# Fitting a nanobody to a helix and its neighboring strands on a sporulation protein

How do you cover a greasy patch when charged and polar groups sit right beside it? Nonpolar surface is readily buried, but a carboxylate or hydroxyl that loses its water needs a new partner. That is the problem on our target, the Stage 0 sporulation protein A homolog from Clostridium, where one helix displays aspartates, valines, a tyrosine and a threonine side by side.

The target sequence: MKKKILVVDDSSYMRMFLTKIIKKTDKYLVFDAPEKDYAIDVFNTVKPDIVTLDLDISENRWGGMEVLTEMIKINPETVVIIITASGDESIKEECMKLGAKNYIKKPVDTGVLLKTIEQYL

The starting nanobody: QVQLVESGGGLVQAGGSLRLSCAASGSISRILLEGWYRQAPGKQRELVATIISEGFTNYADSVKGRFTISRDNAKNTVYLQMNSLKPEDTAVYYCRHYIESDDDFSQYWGQGTQVTVSS

Predicted starting complex, target first:
Amino acid sequence: MKKKILVVDDSSYMRMFLTKIIKKTDKYLVFDAPEKDYAIDVFNTVKPDIVTLDLDISENRWGGMEVLTEMIKINPETVVIIITASGDESIKEECMKLGAKNYIKKPVDTGVLLKTIEQYL
Amino acid sequence: QVQLVESGGGLVQAGGSLRLSCAASGSISRILLEGWYRQAPGKQRELVATIISEGFTNYADSVKGRFTISRDNAKNTVYLQMNSLKPEDTAVYYCRHYIESDDDFSQYWGQGTQVTVSS
């Protein structure tokens, strides 16, 4: 069975872009979610192997941190890769403390994304 | 807009069965994920079951093996088959749908249907 990847980002452009990159490999089932509540429901329903998570998925800048915390609480083994425009090292350190496995700054390089995903499978 | 209407609730003896339905109507492009939630008096609302359009399902531990979620795409209707009902299943049951429409994404809730399981 193909490994499952959930893309969480409130930008429809970014979800389409990331989904296209990942689907082009023909190695994965890809799901997406534009906001916190749906992301958690999909996470529980699909049980994805990897989550790519944008930190700014709500009007509150910390919405993605809430999603990260909840997903790790549900399954501590979940691989969450943070993808975000923020370059703030203190935010990166906090995400890693909360259980994120990797952190990618936008704009997303296709090769870096795919290599990062394969690193955890 | 989209409306969700639950039906099929009622009073049933312990050990009995009920089938809940949630019909979606209105301006629907695509239903992405459907779920059933319940709230007993004095308690927090809890997840019962979810189904995604790709066919994956999830169940609360308390209902696994007794409840089955299913979908009829032609009718835009999701069902919850509830077997071996127990008094602790007594609650108001709500459906929630995530629906994509005009490249936008929204969630909708039904009004709720009462399920009462007597001992």

Every structure and outcome here is computed, and nothing about binding has been measured. Residues are numbered sequentially along each chain, without an antibody numbering scheme.

At the start, the binder's L32 and L33 in CDR1 meet target Y38, while I52 and F56 in CDR2 cover the area around target F31 and V46. Binder Y37, R96 and Y98 supply polar partners for target D41, and binder T50 hydrogen-bonds to target T45. Each candidate is made from the running best and compared with it.

## 1. I52P and F105L

We begin with I52P in CDR2 and F105L in CDR3, and predicted affinity falls sharply. Beforehand, I52 lies against target F31, V42, T45 and V46, and F105 against target P34 and Y38. Afterward, the binder cannot be placed reliably. Proline may distort the CDR2 backbone, but this pair does not separate the two effects.

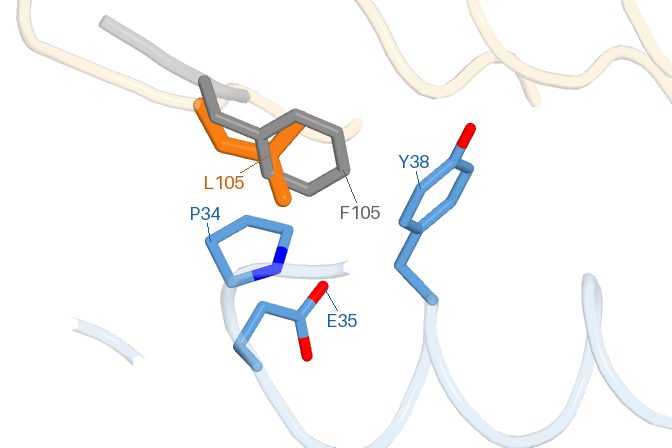
F105L laid onto the earlier pose, with the old side chain gray, the new one orange, and target P34, E35 and Y38 blue. Each close-up shows one of several predicted models, with close polar atoms joined by dashes; the text follows the consensus of the predictions, so the two can differ.

## 2. L33V

The CDR1 substitution L33V is computed to be unfavorable. Leucine reaches target Y38, D41 and V42, whereas valine keeps only Y38. Both are hydrophobic, so the likely issue is reach: valine is a carbon shorter and branches closer to the backbone.

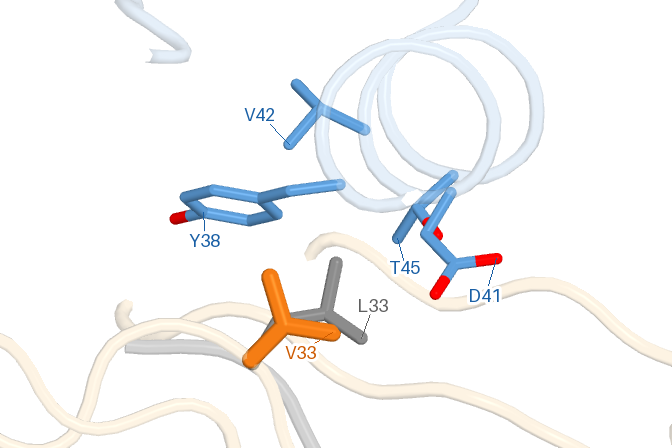
L33V beside target Y38, D41, V42 and T45.

## 3. I52L and F105R

With I52L and F105R, the candidate comes out behind in the prediction. Leucine touches the same target residues as isoleucine. Arginine stays against target P34 and adds a salt bridge and a backbone hydrogen bond with target D32, but it leaves Y38 and approaches the target's positive R15. Those costs may outweigh the new bonds, though leucine's shape could also matter.

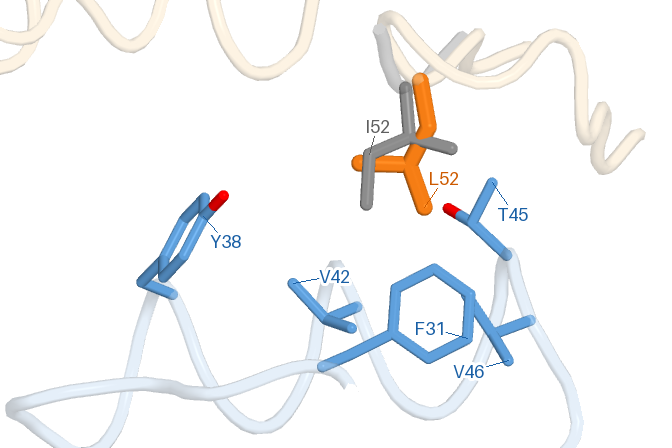
I52L among target F31, V42, T45 and V46.

## 4. T50R

Next comes T50R in CDR2, and predicted affinity decreases. Threonine's hydrogen bond to target T45 gives way to a salt bridge with target D41. Other polar contacts appear elsewhere, but binder L33 and I52 both lose target V42, and I52 also loses T45. The long arginine may be buying its charge pair at the expense of nearby packing.

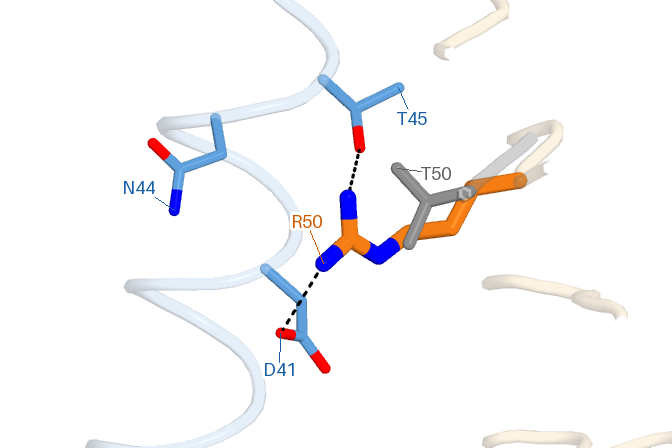
T50R with target D41, N44 and T45.

## 5. F105K and Q107R

Two CDR3 substitutions, F105K and Q107R, leave predicted affinity essentially unchanged. F105's contact with target P34 and Y38 disappears, as does Q107's hydrogen bond to target D37, and neither new side chain finds a lasting partner. Binder N58 also lets go of target K47. Gains elsewhere may compensate, including a salt bridge from binder R30 to target D32. The starting design remains the running best.

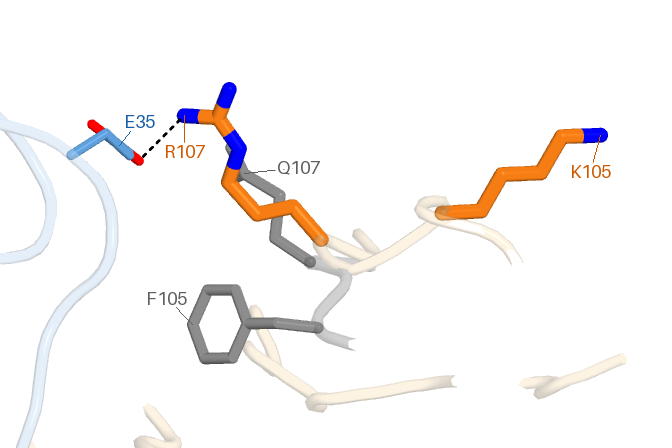
F105K and Q107R near target E35, with the old binder laid onto the new pose.

## 6. Y98L

For Y98L in CDR3, predicted affinity decreases steeply. The tyrosine rests against target D37, Y38 and D41, hydrogen-bonding to the D41 side chain and to the backbone of the other two. With leucine, no dependable binding arrangement emerges. Leucine has neither the flat ring nor the hydroxyl, and this stretch of helix plausibly needs that combination.

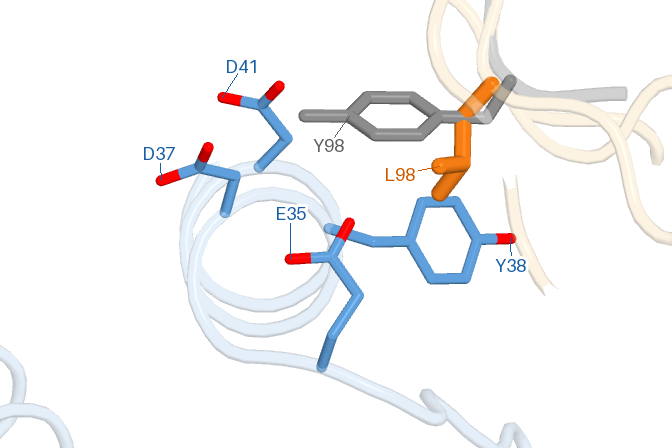
Y98L laid onto the earlier pose, beside target D37, Y38 and D41.

## 7. L32I and Y98V

Pairing L32I with Y98V is computed to be unfavorable. Valine keeps contact with target Y38 but makes none of tyrosine's hydrogen bonds. Binder position 32 leaves Y38 and only grazes target D32 and V42, while binder L33 loses Y38 as well. The missing tyrosine is again a suspect, although the looser CDR1 contact may share the blame.

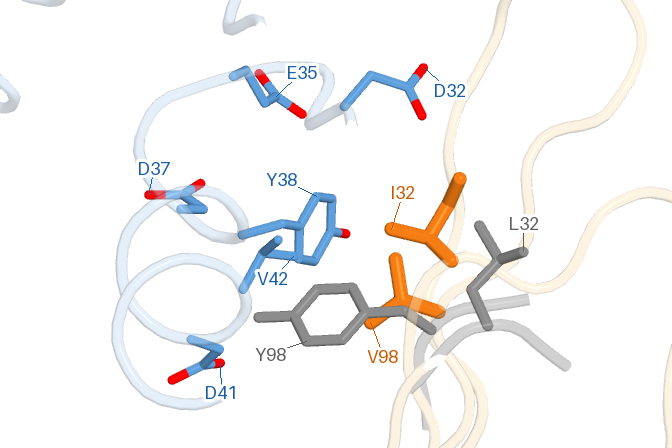
Y98V and L32I with target D32, D37, Y38, D41 and V42.

## 8. I52F and F56Y

The CDR2 pair I52F and F56Y comes out far behind in the prediction. Position 52 keeps its partners, but position 56 gives up target K4, T45 and V46 and now lies on target L29 and F31. The whole binder shifts: its L33 loses target D41 and V42, and its T50 loses the bond to T45. Added bulk may be levering the binder out of place.

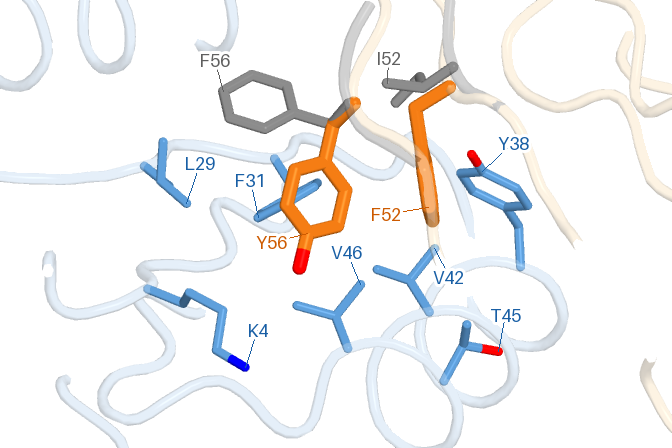
I52F and F56Y near target L29, F31, T45 and V46, with the old binder laid onto the new pose.

## 9. S29L and I52V

Now take S29L in CDR1 with I52V: predicted affinity rises. Binder position 29 has no persistent target contact before or after. Valine at 52 retains target T45 and V46 while giving up F31 and V42, so the contacts alone do not explain the gain. A smaller side chain might let CDR2 settle more comfortably, but either substitution could be responsible. Both carry forward in the new running best.

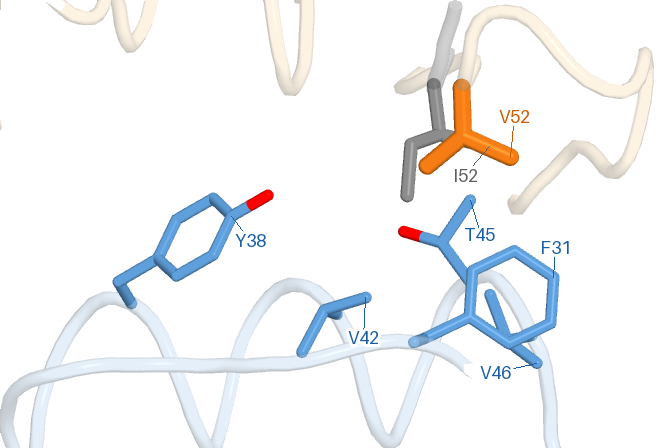
I52V among target F31, V42, T45 and V46.

## 10. D102G

With D102G in CDR3, predicted affinity holds about level. Neither aspartate nor glycine engages the target consistently, which fits a position where losing a charge matters little. The substitution is not kept.

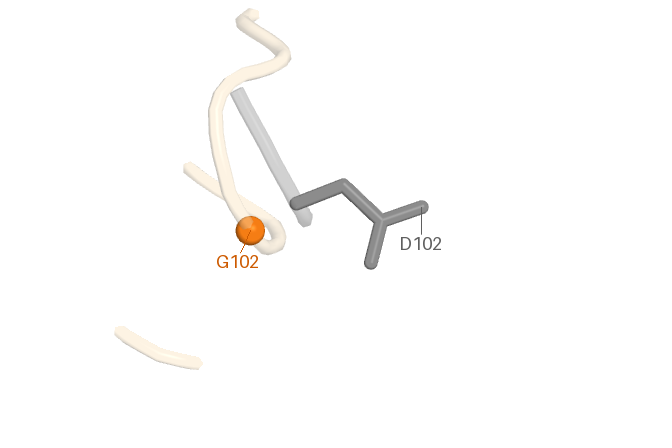
D102G, with no target residue close enough to be drawn.

## 11. E100L

Another CDR3 substitution, E100L, is computed to be favorable. Neither side chain makes a stable target contact, so there is no direct explanation. In some earlier candidates, binder E100 comes near target D32, and removing its charge might ease repulsion. That is tentative, because E100 also sometimes pairs with target R15. E100L joins the running best.

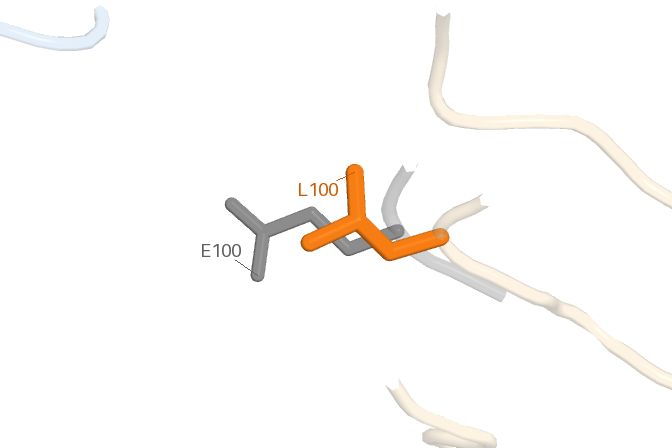
E100L, with no target residue near enough to appear.

## 12. T50D

Back in CDR2, T50D makes predicted affinity fall a long way. Aspartate still hydrogen-bonds to target T45 and also presses against it, so no lost contact accounts for this. A reasonable inference is that a carboxylate is costly to bury here, particularly near the target's negative D41.

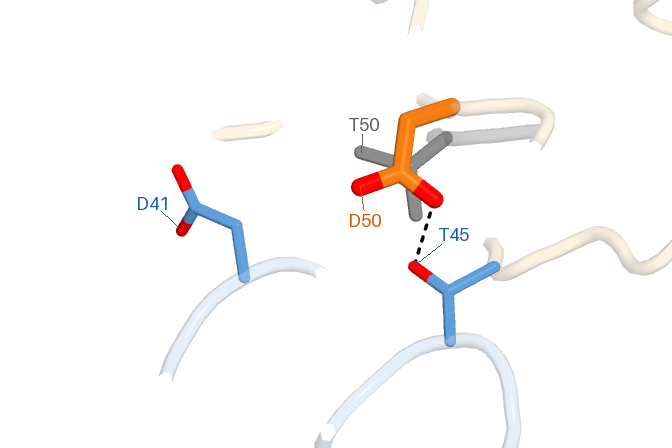
T50D beside target D41 and T45.

## 13. T50R

On the present running best, T50R is computed to be strongly unfavorable. Arginine again trades the hydrogen bond to target T45 for a salt bridge with D41. Binder V52 gains target F31, while binder N58 loses target N44. Since both charges fare poorly at position 50, threonine's small size and neutral hydroxyl are probably what suit it.

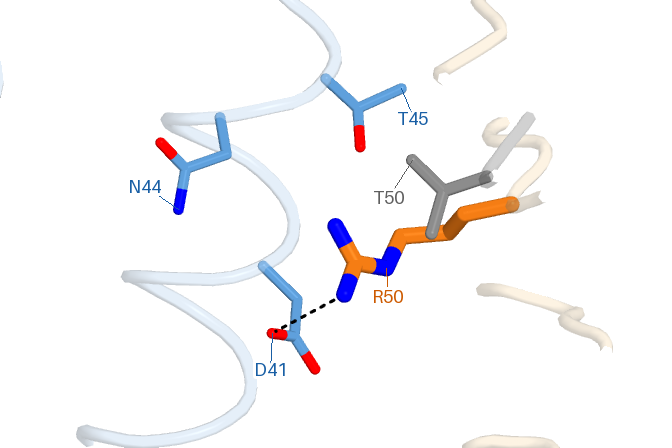
T50R alongside target D41, N44 and T45.

## 14. E34M and F105L

Combining E34M in CDR1 with F105L, the candidate comes out ahead in the prediction. Binder position 34 has no regular target partner in either form. Leucine at 105 keeps target P34 and Y38 but drops E35, which phenylalanine touches in the running best. Binder Y98 also gains a hydrogen bond to the backbone of target D37.

Removing a negative charge may help against this acidic helix, or leucine may let CDR3 sit better; we cannot tell which. Both substitutions are kept. The result also points toward proline as the trouble in the first candidate.

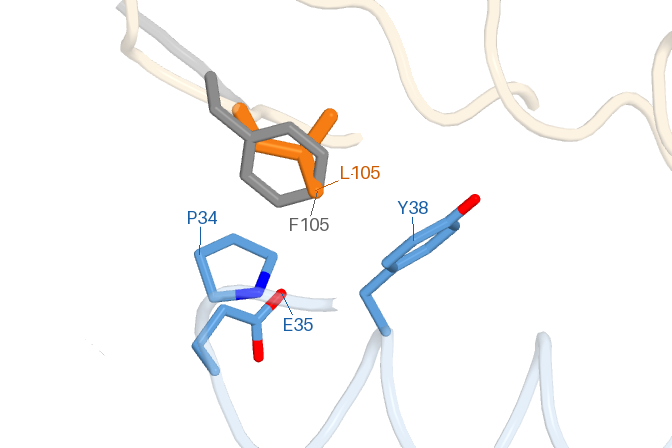
F105L with target P34, E35 and Y38.

## 15. L33Q

After L33Q, predicted affinity decreases greatly. Leucine spans target Y38, D41 and V42, but with glutamine the complex is too uncertain to describe. Glutamine has enough length, yet its amide is probably a poor match for the ring and methyl groups here. Together with L33V, this suggests a need for both reach and hydrophobicity.

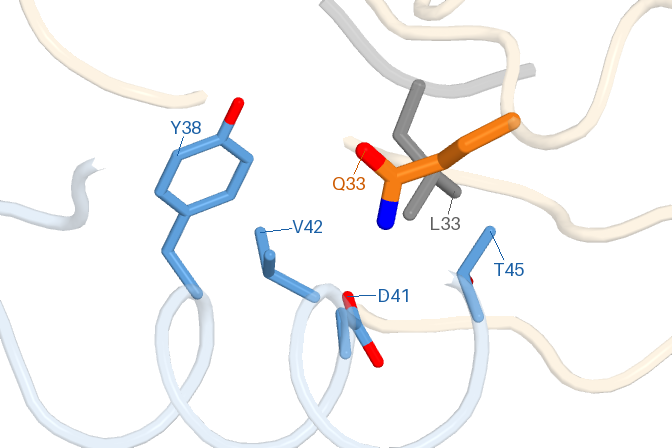
L33Q near target Y38, D41, V42 and T45.

## 16. L32V and F56R

The candidate carrying L32V and F56R comes out far behind in the prediction. In the running best, L32 touches target Y38, and F56 nestles among target M1, K4, L29, F31 and V46. The variant yields no trustworthy placement. Arginine would put a positive charge on a largely nonpolar patch beside a lysine, though shortening position 32 may hurt too.

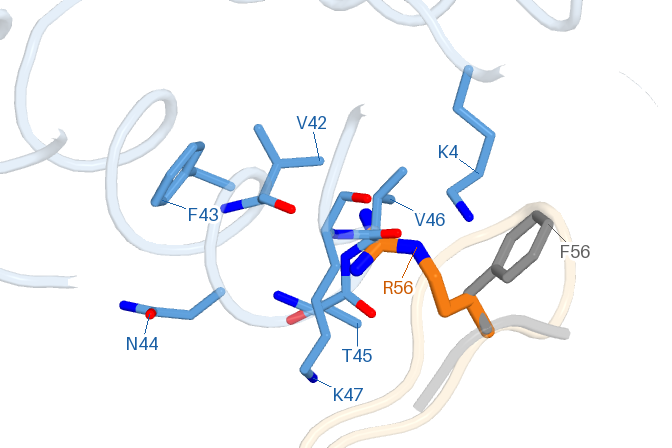
F56R laid onto the earlier pose, near target K4, T45, V46 and K47.

## What this target wants

The overall best is candidate 14, which carries S29L, E34M, I52V, E100L and F105L. Its predicted affinity is far above that of the starting nanobody, and its interface is modelled with confidence.

Its sequence: QVQLVESGGGLVQAGGSLRLSCAASGSILRILLMGWYRQAPGKQRELVATIVSEGFTNYADSVKGRFTISRDNAKNTVYLQMNSLKPEDTAVYYCRHYILSDDDLSQYWGQGTQVTVSS

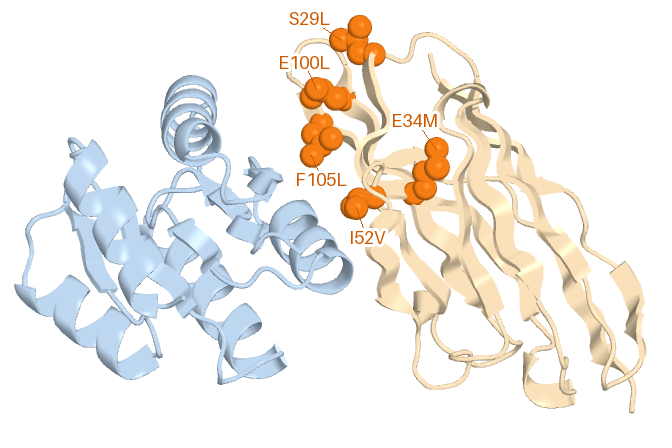
The whole final complex, with the target pale blue, the binder pale orange, and side chains that differ from the start as orange spheres.

Along the target helix, the predictions favor hydrophobic cover with well-placed polar partners. Binder L32, L33 and L105 surround target Y38, with leucine at 33 also reaching V42. Binder Y98 offers a ring and a hydroxyl beside target D37 and D41, and R96 pairs with the charge of D41. Small, neutral T50 bonds to target T45, and binder N58 to target K47.

Toward the strands, the predictions favor a compact, branched side chain at binder position 52 and phenylalanine at 56, though that evidence comes from paired substitutions. Away from direct contact, they prefer leucine to glutamate at binder position 100.

They argue against shortening binder L33 or making it polar, replacing Y98 with an aliphatic residue, and charging position 50. Less certainly, they disfavor proline or extra bulk at 52 and arginine at 56. On this surface, a new salt bridge is no assurance of higher predicted affinity, especially when it displaces packing or a hydrogen bond already in place.